Q: What surface of the target does this binder cover?

A: A mostly helical face of the ribonuclease P protein component from Microbacteriaceae, where hydrophobic side chains lie among charged ones. All structures and outcomes here are computed from modelled interfaces, not measured.

Q: The target sequence is: MLAKANRITRGADYRATVRKGARFTADNTIAYVRPNADPDVVRFGFIVSKTVGNAVRRNLVRRRLKAAAYEVLPALRESAGTVGGVDIVIRALPASAEARWATLHEELTRAVSRYVRRSSTR

The starting minibinder, 86 residues long, is: SNSNPSLELAASVHKKSGKILQVKVFLLQNKKGKWLVLSIIPEDGEPLSKKVKEQIKKQAKKAARKAAKAGLTNVDEEYPATIYVD

Backbone model:
């Protein structure tokens, strides 16, 4: 389970990440990744709207995305010295309600990997 | 001065029982040159035990070091690997 310190808790930070972040689009999710001011902090936010389905389906998708975020967090945090601190917002697309756990996990992982690769050229 | 290499392994994980699992392993290299495992994702979604995950991590890092020596990192293609676990 993601600790509060690793969650985006302010709406302004969600909006800034979606508007200004690097965008990684996949079949079931869109990831938005934005540097933040704290060089050692990795934070996640999740957007699972009613277009994904009813409350049961939305809660399942949300739990799966949080679990995926929790799994990638240790390596990403250890890499923070390279890429700096980041805010990551994951938007679930309607297809995510029918996607397998492994697929959602892979999409989030690829978005993170691609962001780190892009940032390492600096 | 250099990029932080990344690698995606298409791992065939051979269990002692004879069962073979198809697993994707994502890795990143930090500034000190250390390979870190970002995720271990079984294609069929079957949960992996902590012990099996640790065995996969160890061998995946070894495979990543070999791929780096061969110049096969930072590509959008999977690198095949064979991993043996208990």
């Amino acid at each position: 389970m993601l600790a509060k310190a690793n969650r985006i808790t302010r709406g302004a930070d969600y909006r800034a990440t979606v508007r200004k972040g690097a965008r990684f689009t996949a079949d079931n999710t869109i990831a938005y990744v934005r540097p933040n001011a704290d060089p050692d902090v990795v934070r996640f936010g999740f957007i699972v709207s009613k277009t994904v389905g009813n409350a049961v389906r939305r809660n399942l998708v949300r739990r799966r995305l949080k679990a995926a975020a929790y799994e990638v967090l240790p390596a990403l945090r250890e890499s923070a010295g390279t890429v700096g601190g980041v805010d990551i917002v994951i938007r679930a697309l309607p297809a995510s309600a029918e996607a397998r756990w492994a697929t959602l996990h892979e999409e989030l992982t690829r978005a993170v990997s691609r962001y780190v690769r892009r940032s390492s050229t600096r | 001065s250099n990029s932080n290499p990344s690698l995606e392994l298409a791992a065939s994980v051979h269990k002692k029982s004879g069962k073979i699992l198809q697993v994707k392993v994502f890795l990143l290299q930090n500034k000190k040159g250390k390979w870190l495992v970002l995720s271990i994702i079984p294609e069929d979604g079957e949960p992996l035990s902590k012990k099996v995950k640790e065995q996969i991590k160890k061998q995946a890092k070894k495979a990543a070091r070999k791929a780096a020596k061969a110049g096969l990192t930072n590509v959008d293609e999977e690198y095949p690997a064979t991993i043996y676990v208990d």

Round one replaces L with S at binder position 38 and I with R at position 40. L38 rests on target V72, A75, T109, V112 and S113, while I40 grazes H105. Is this variant worse at binding than the start?

A: Yes, it is predicted to be worse, with no reliable pose. Losing leucine's hydrophobic contact may hurt, but the two replacements cannot be separated.

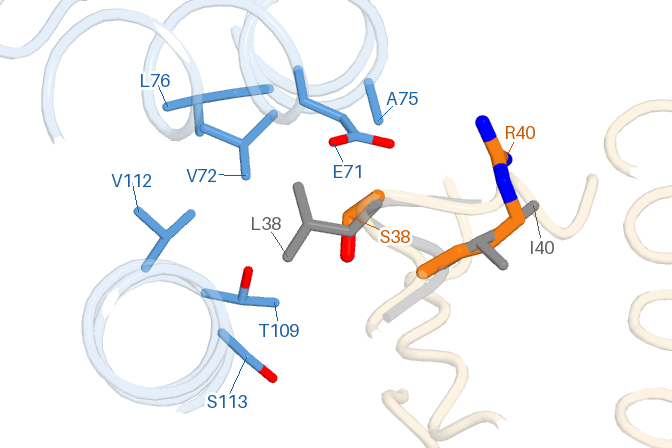
L to S at position 38 and I to R at position 40, overlaid on the earlier pose, with old side chains gray, new ones orange and target residues, including V72, T109 and V112, blue. Here and below, any dashes link polar atoms that lie close in one sampled model; the text counts only contacts that most of the models share.

Q: Binder I41 lies against target A102, H105 and E106. Suppose I to S at position 41 were present. Would the binder be poorer?

A: Yes, a poorer one is predicted, and its placement is uncertain. Small, polar serine probably cannot cover that patch.

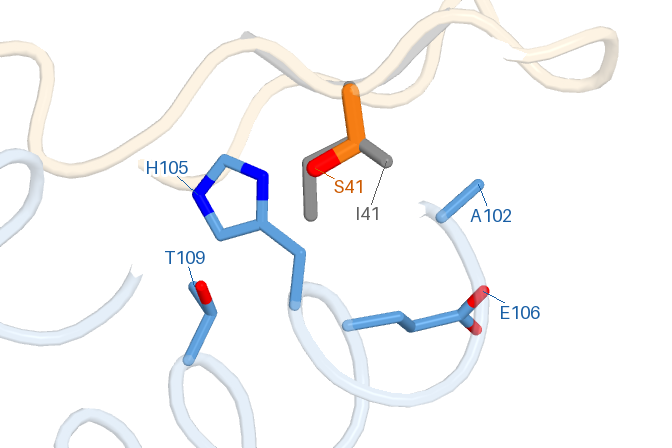
I to S at position 41, overlaid near target A102, H105 and E106.

Q: Binder loop residue N74 just brushes target R117. In what direction, if any, would N to D at position 74 move binding?

A: Downward, by prediction, leaving no dependable pose. An acid near arginine might seem attractive, so the contacts do not explain this.

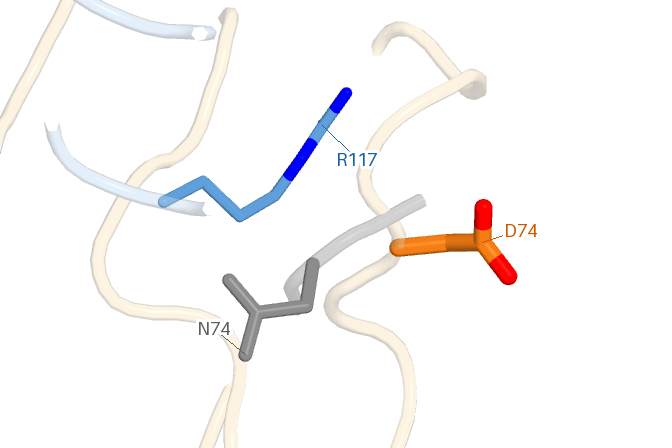
N to D at position 74, overlaid near target R117.

Q: On the binder's third strand, L36 meets target E78, and I41 the patch around H105. After L to V at position 36 and I to V at position 41, does it bind more or less avidly?

A: Less avidly, the prediction suggests, with no clear placement. The shorter valines may not reach their partners, though either could be responsible.

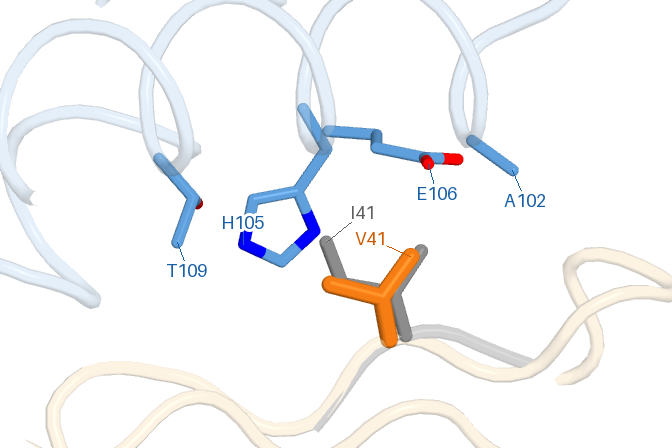
I to V at position 41, near target A102, H105 and E106.

Q: On that same strand, S39 hydrogen-bonds to target T109. Up, down, or flat: binding after S to N at position 39?

A: Up, in the model, and N39 joins the running best. It keeps the hydrogen bond and also reaches target V72, so its extra length probably helps. Elsewhere, binder P42 meets target W101, and binder E8 is no longer near the like-charged target E106.

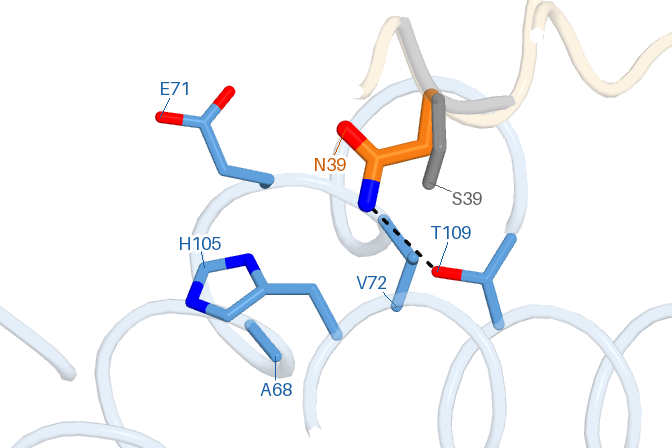
S to N at position 39, near target V72 and T109.

Q: F26, on the binder's second strand, lies across target E106, T109 and R110. Is the variant with F to R at position 26 worse at binding than the running best?

A: Yes, far worse by prediction, with no trustworthy pose. Arginine likely sacrifices the ring's flat packing while bringing positive charge near target R110.

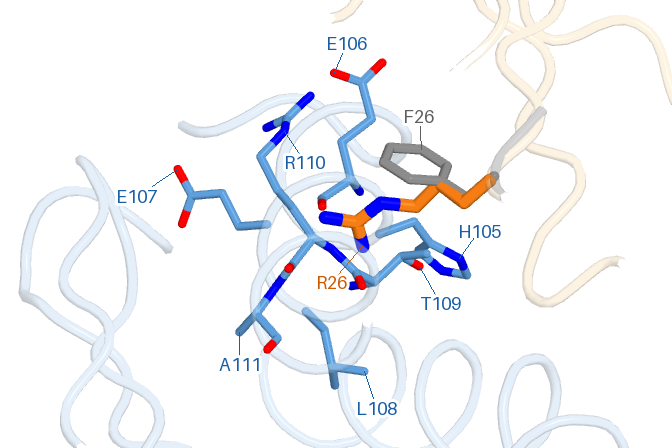
F to R at position 26, overlaid near target E106, T109 and R110.

Q: Binder loop residue N4 sits against target V116 and S120. With N to D at position 4, would this become a poorer binder?

A: Yes, a much poorer one is expected, and no convincing pose emerges. The two side chains are similar in size, which points to the charge or the lost amide hydrogen-bond donor.

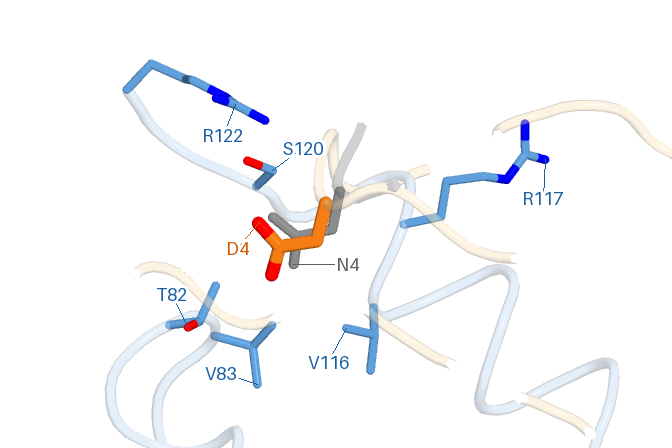
N to D at position 4, overlaid near target T82, V116 and S120.

Q: Binder I41 now touches target W101 as well as A102, H105 and E106. Which way, if any, would I to Y at position 41 move binding?

A: Steeply downward, as computed, without a settled pose. The ring may be too bulky for this patch, just as serine seems too small.

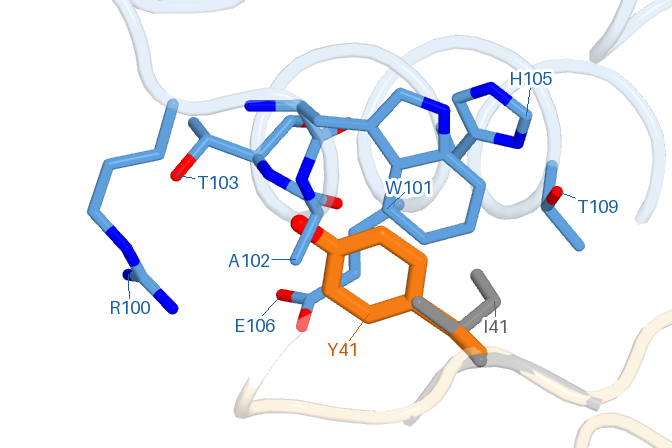
I to Y at position 41, overlaid near target W101, A102, H105 and E106.

Q: Binder L38 nestles among target V72, T109, V112 and S113. After L to W at position 38, is binding more or less avid?

A: Far less avid, according to the model, which cannot place the binder reliably. Tryptophan probably overfills a space that suits leucine.

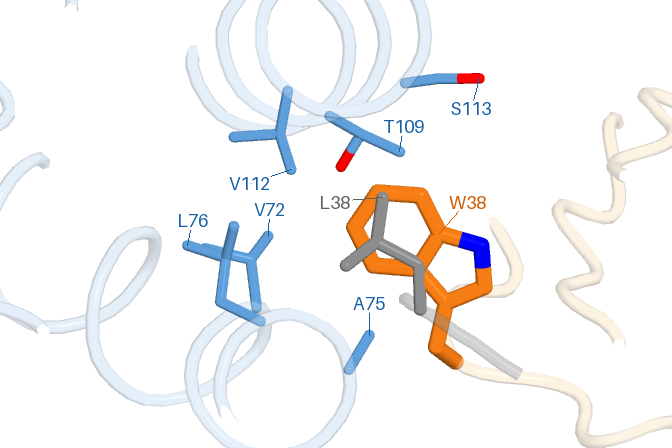
L to W at position 38, near target V72, T109, V112 and S113.

Q: E8, on the binder's first strand, forms a salt bridge with target R110. Is binding up, down, or flat after E to L at position 8?

A: Predicted binding is up by a wide margin, and L8 is carried forward. The salt bridge disappears and leucine only skims R110, so the contacts do not account for the gain. Leucine may simply suit the strand better.

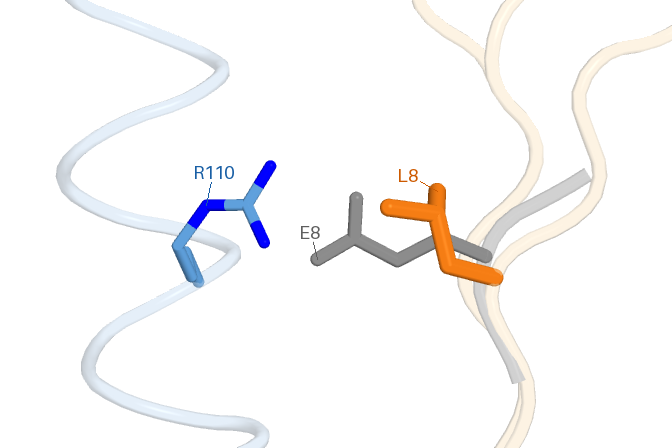
E to L at position 8, near target R110.

Q: In this running best, binder N74 rests more fully on target R117. Is N to D at position 74 worse for binding in this setting?

A: Yes, far worse in the prediction, again with no secure pose. Aspartate fares badly in both backgrounds, for reasons the contacts leave open.

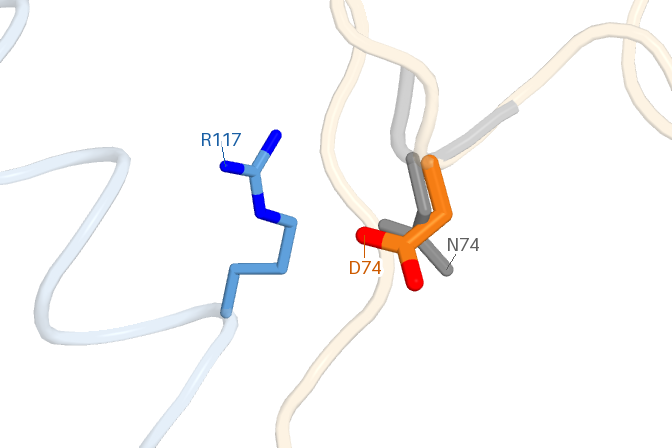
N to D at position 74, overlaid beside target R117.

Q: Binder K34 hardly reaches target E78, while I41 covers target A102, H105 and E106. Suppose K to R at position 34 and I to R at position 41 were present. Would binding be poorer?

A: Yes, much poorer as modelled, with the placement unresolved. A long, charged side chain plausibly fits badly at position 41, but this round does not isolate it.

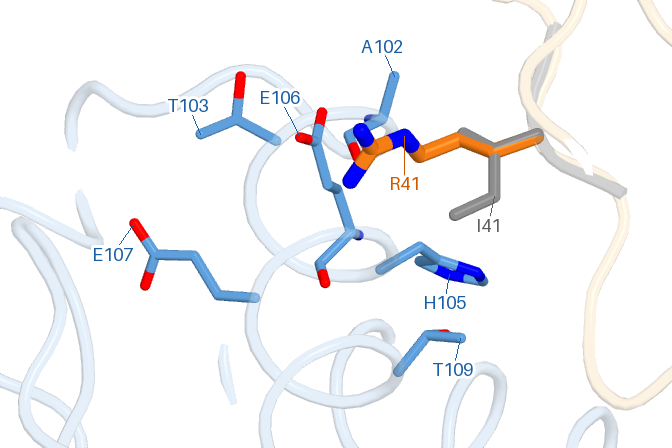
I to R at position 41, overlaid near target A102, H105 and E106.

Q: Binder S3 lightly touches target S120, and binder S6 brushes target S113 and R117. Where, if anywhere, would S to E at position 3 and S to T at position 6 move binding?

A: Upward, by prediction, and both enter the running best. T6 settles against target R117 and E3 grazes it, while binder L28 loses contact with target S113. Threonine's added methyl or glutamate's opposite charge could help beside that arginine; neither can be credited alone.

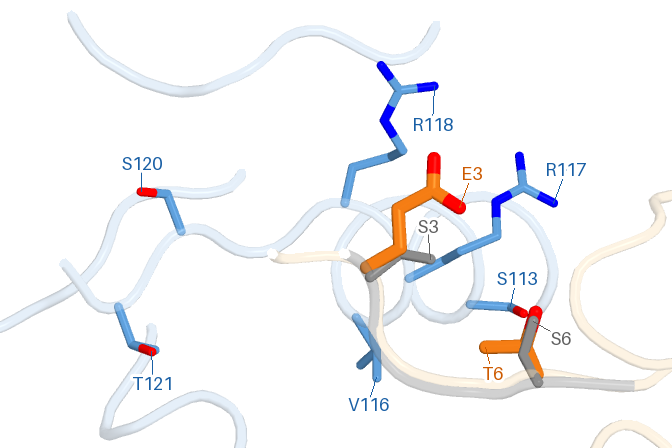
S to E at position 3 and S to T at position 6, near target S113, R117 and S120.

Q: Binder L36 leans on target E78. After L to Y at position 36, does the binder hold on more or less avidly?

A: Less avidly, it seems from the model. Tyrosine still meets E78, and binder N2 gains a backbone hydrogen bond with target S120. However, binder K34 loses the salt bridge it makes with E78 in the running best, which may be the larger effect.

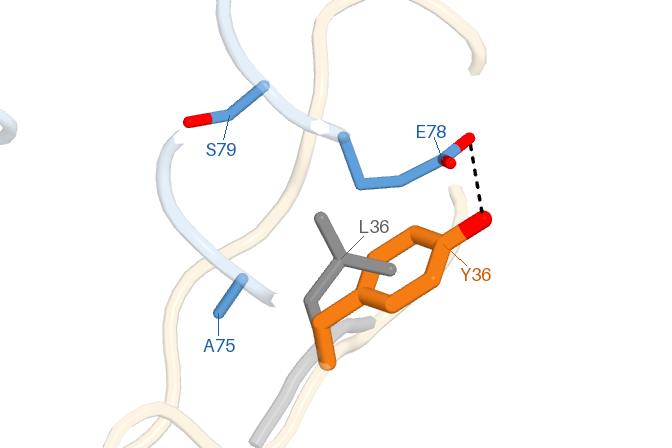
L to Y at position 36, near target A75, E78 and S79.

Q: L28, on the binder's second strand, contacts target V116. Up, down, or flat: binding after L to I at position 28?

A: Flat, as predicted, so L28 stays. Isoleucine keeps V116 and adds target A75, suggesting that either hydrophobic shape serves here.

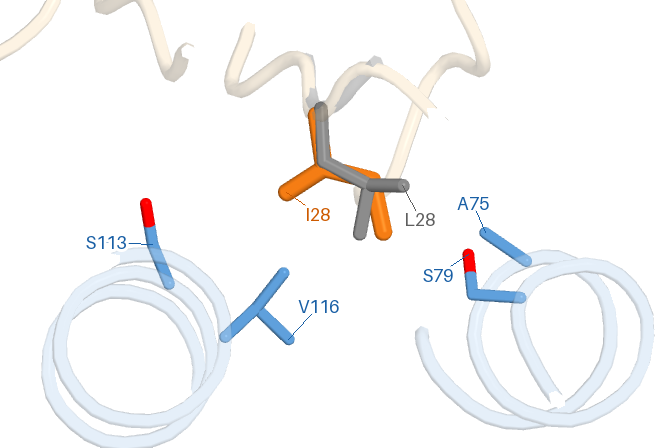
L to I at position 28, near target A75 and V116.

Q: Near the binder's tip, N2 makes only glancing contact with target S119 and S120. Is the variant with N to K at position 2 worse than the running best?

A: No, its computed binding is about equivalent, and N2 remains. Lysine merely brushes S120, so this position probably contributes little.

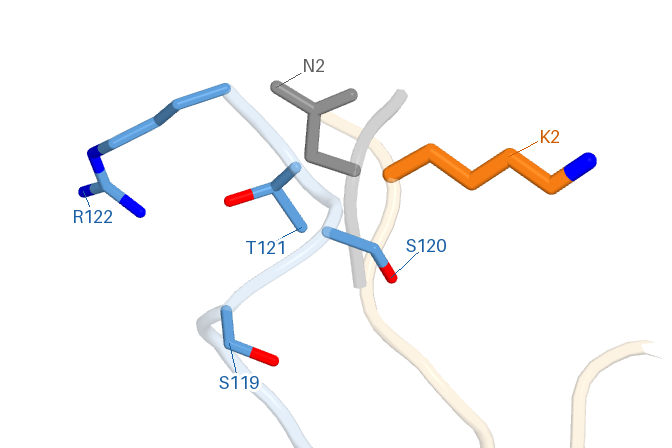
N to K at position 2, near target S119 and S120.

Q: Binder N4 now lies against target T82 and V116, hydrogen-bonds to the V116 backbone, and pairs its own backbone with that of target R117. Would N to E at position 4 make a poorer binder?

A: Yes, a far poorer one is predicted. Glutamate retains only a faint touch on R117. Binder K31 loses its backbone hydrogen bond with target T82, although binder G45 gains one with target W101. Like aspartate, glutamate lacks the amide that can donate to a backbone carbonyl, a likely reason both fare badly.

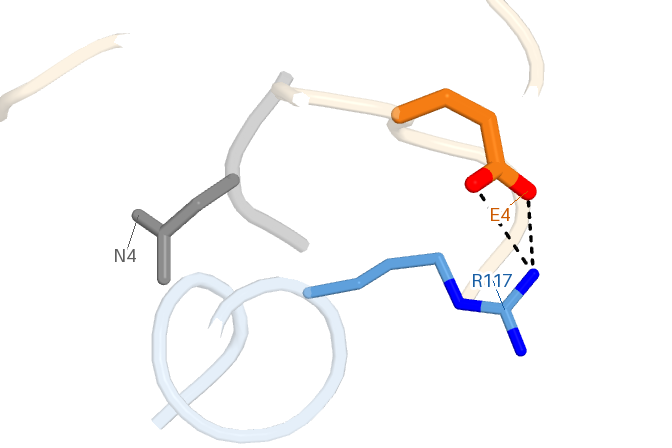
N to E at position 4, near target R117, with the earlier binder laid onto the new pose.

Q: Binder T6 rests on target R117, and binder I41 on target A102, H105 and E106. In what direction, if any, would T to Y at position 6 and I to R at position 41 move binding?

A: Sharply downward in the prediction, with no credible pose. Both variants carrying R41 fall far, which casts suspicion on it, but tyrosine could also contribute.

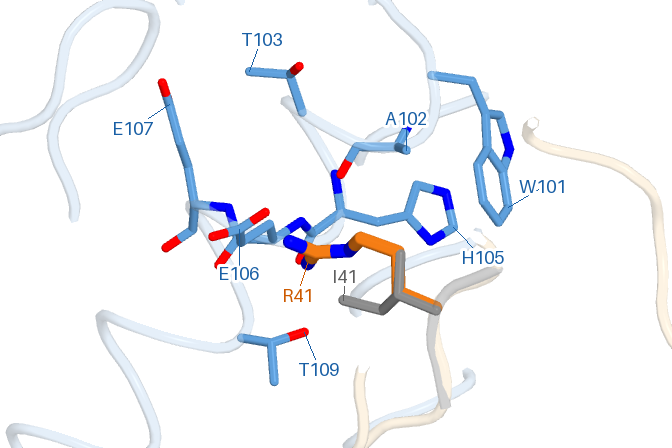
I to R at position 41, overlaid near target W101, A102, H105 and E106.

Q: Which design comes out best overall?

A: The one carrying S to E at position 3, S to T at position 6, E to L at position 8 and S to N at position 39. It is predicted to bind far better than the start, with a confidently modelled interface.

Its sequence is: SNENPTLLLAASVHKKSGKILQVKVFLLQNKKGKWLVLNIIPEDGEPLSKKVKEQIKKQAKKAARKAAKAGLTNVDEEYPATIYVD

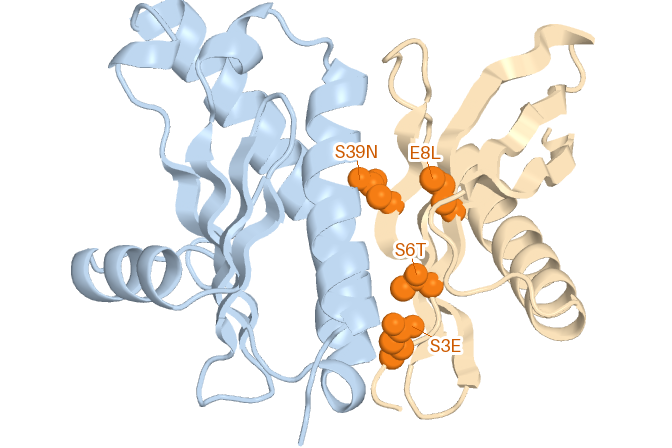
The whole final complex, with the target pale blue, the binder pale orange and side chains that differ from the start as orange spheres.

Q: What does this target want from a binder?

A: The predictions favor hydrophobic strand residues against its helices: an aromatic F26 over target T109 and R110, and medium-sized aliphatic side chains at L38, beside target V72 and V112, and I41, beside target A102 and H105. Binder position 28 accepts leucine or isoleucine.

They also favor neutral amides, with binder N39 hydrogen-bonding to target T109 and binder N4 to the backbone of target V116. Leucine is preferred to glutamate at position 8, and E3 with T6 helps as a pair. Salt bridges surround this core, joining binder K24, K34, K53 and D76 to target E106, E78, E71 and R117, respectively.

The predictions argue against acids at binder position 4, aspartate at 74, arginine at 26, tyrosine at 36, and much smaller or bulkier side chains at 38 and 41.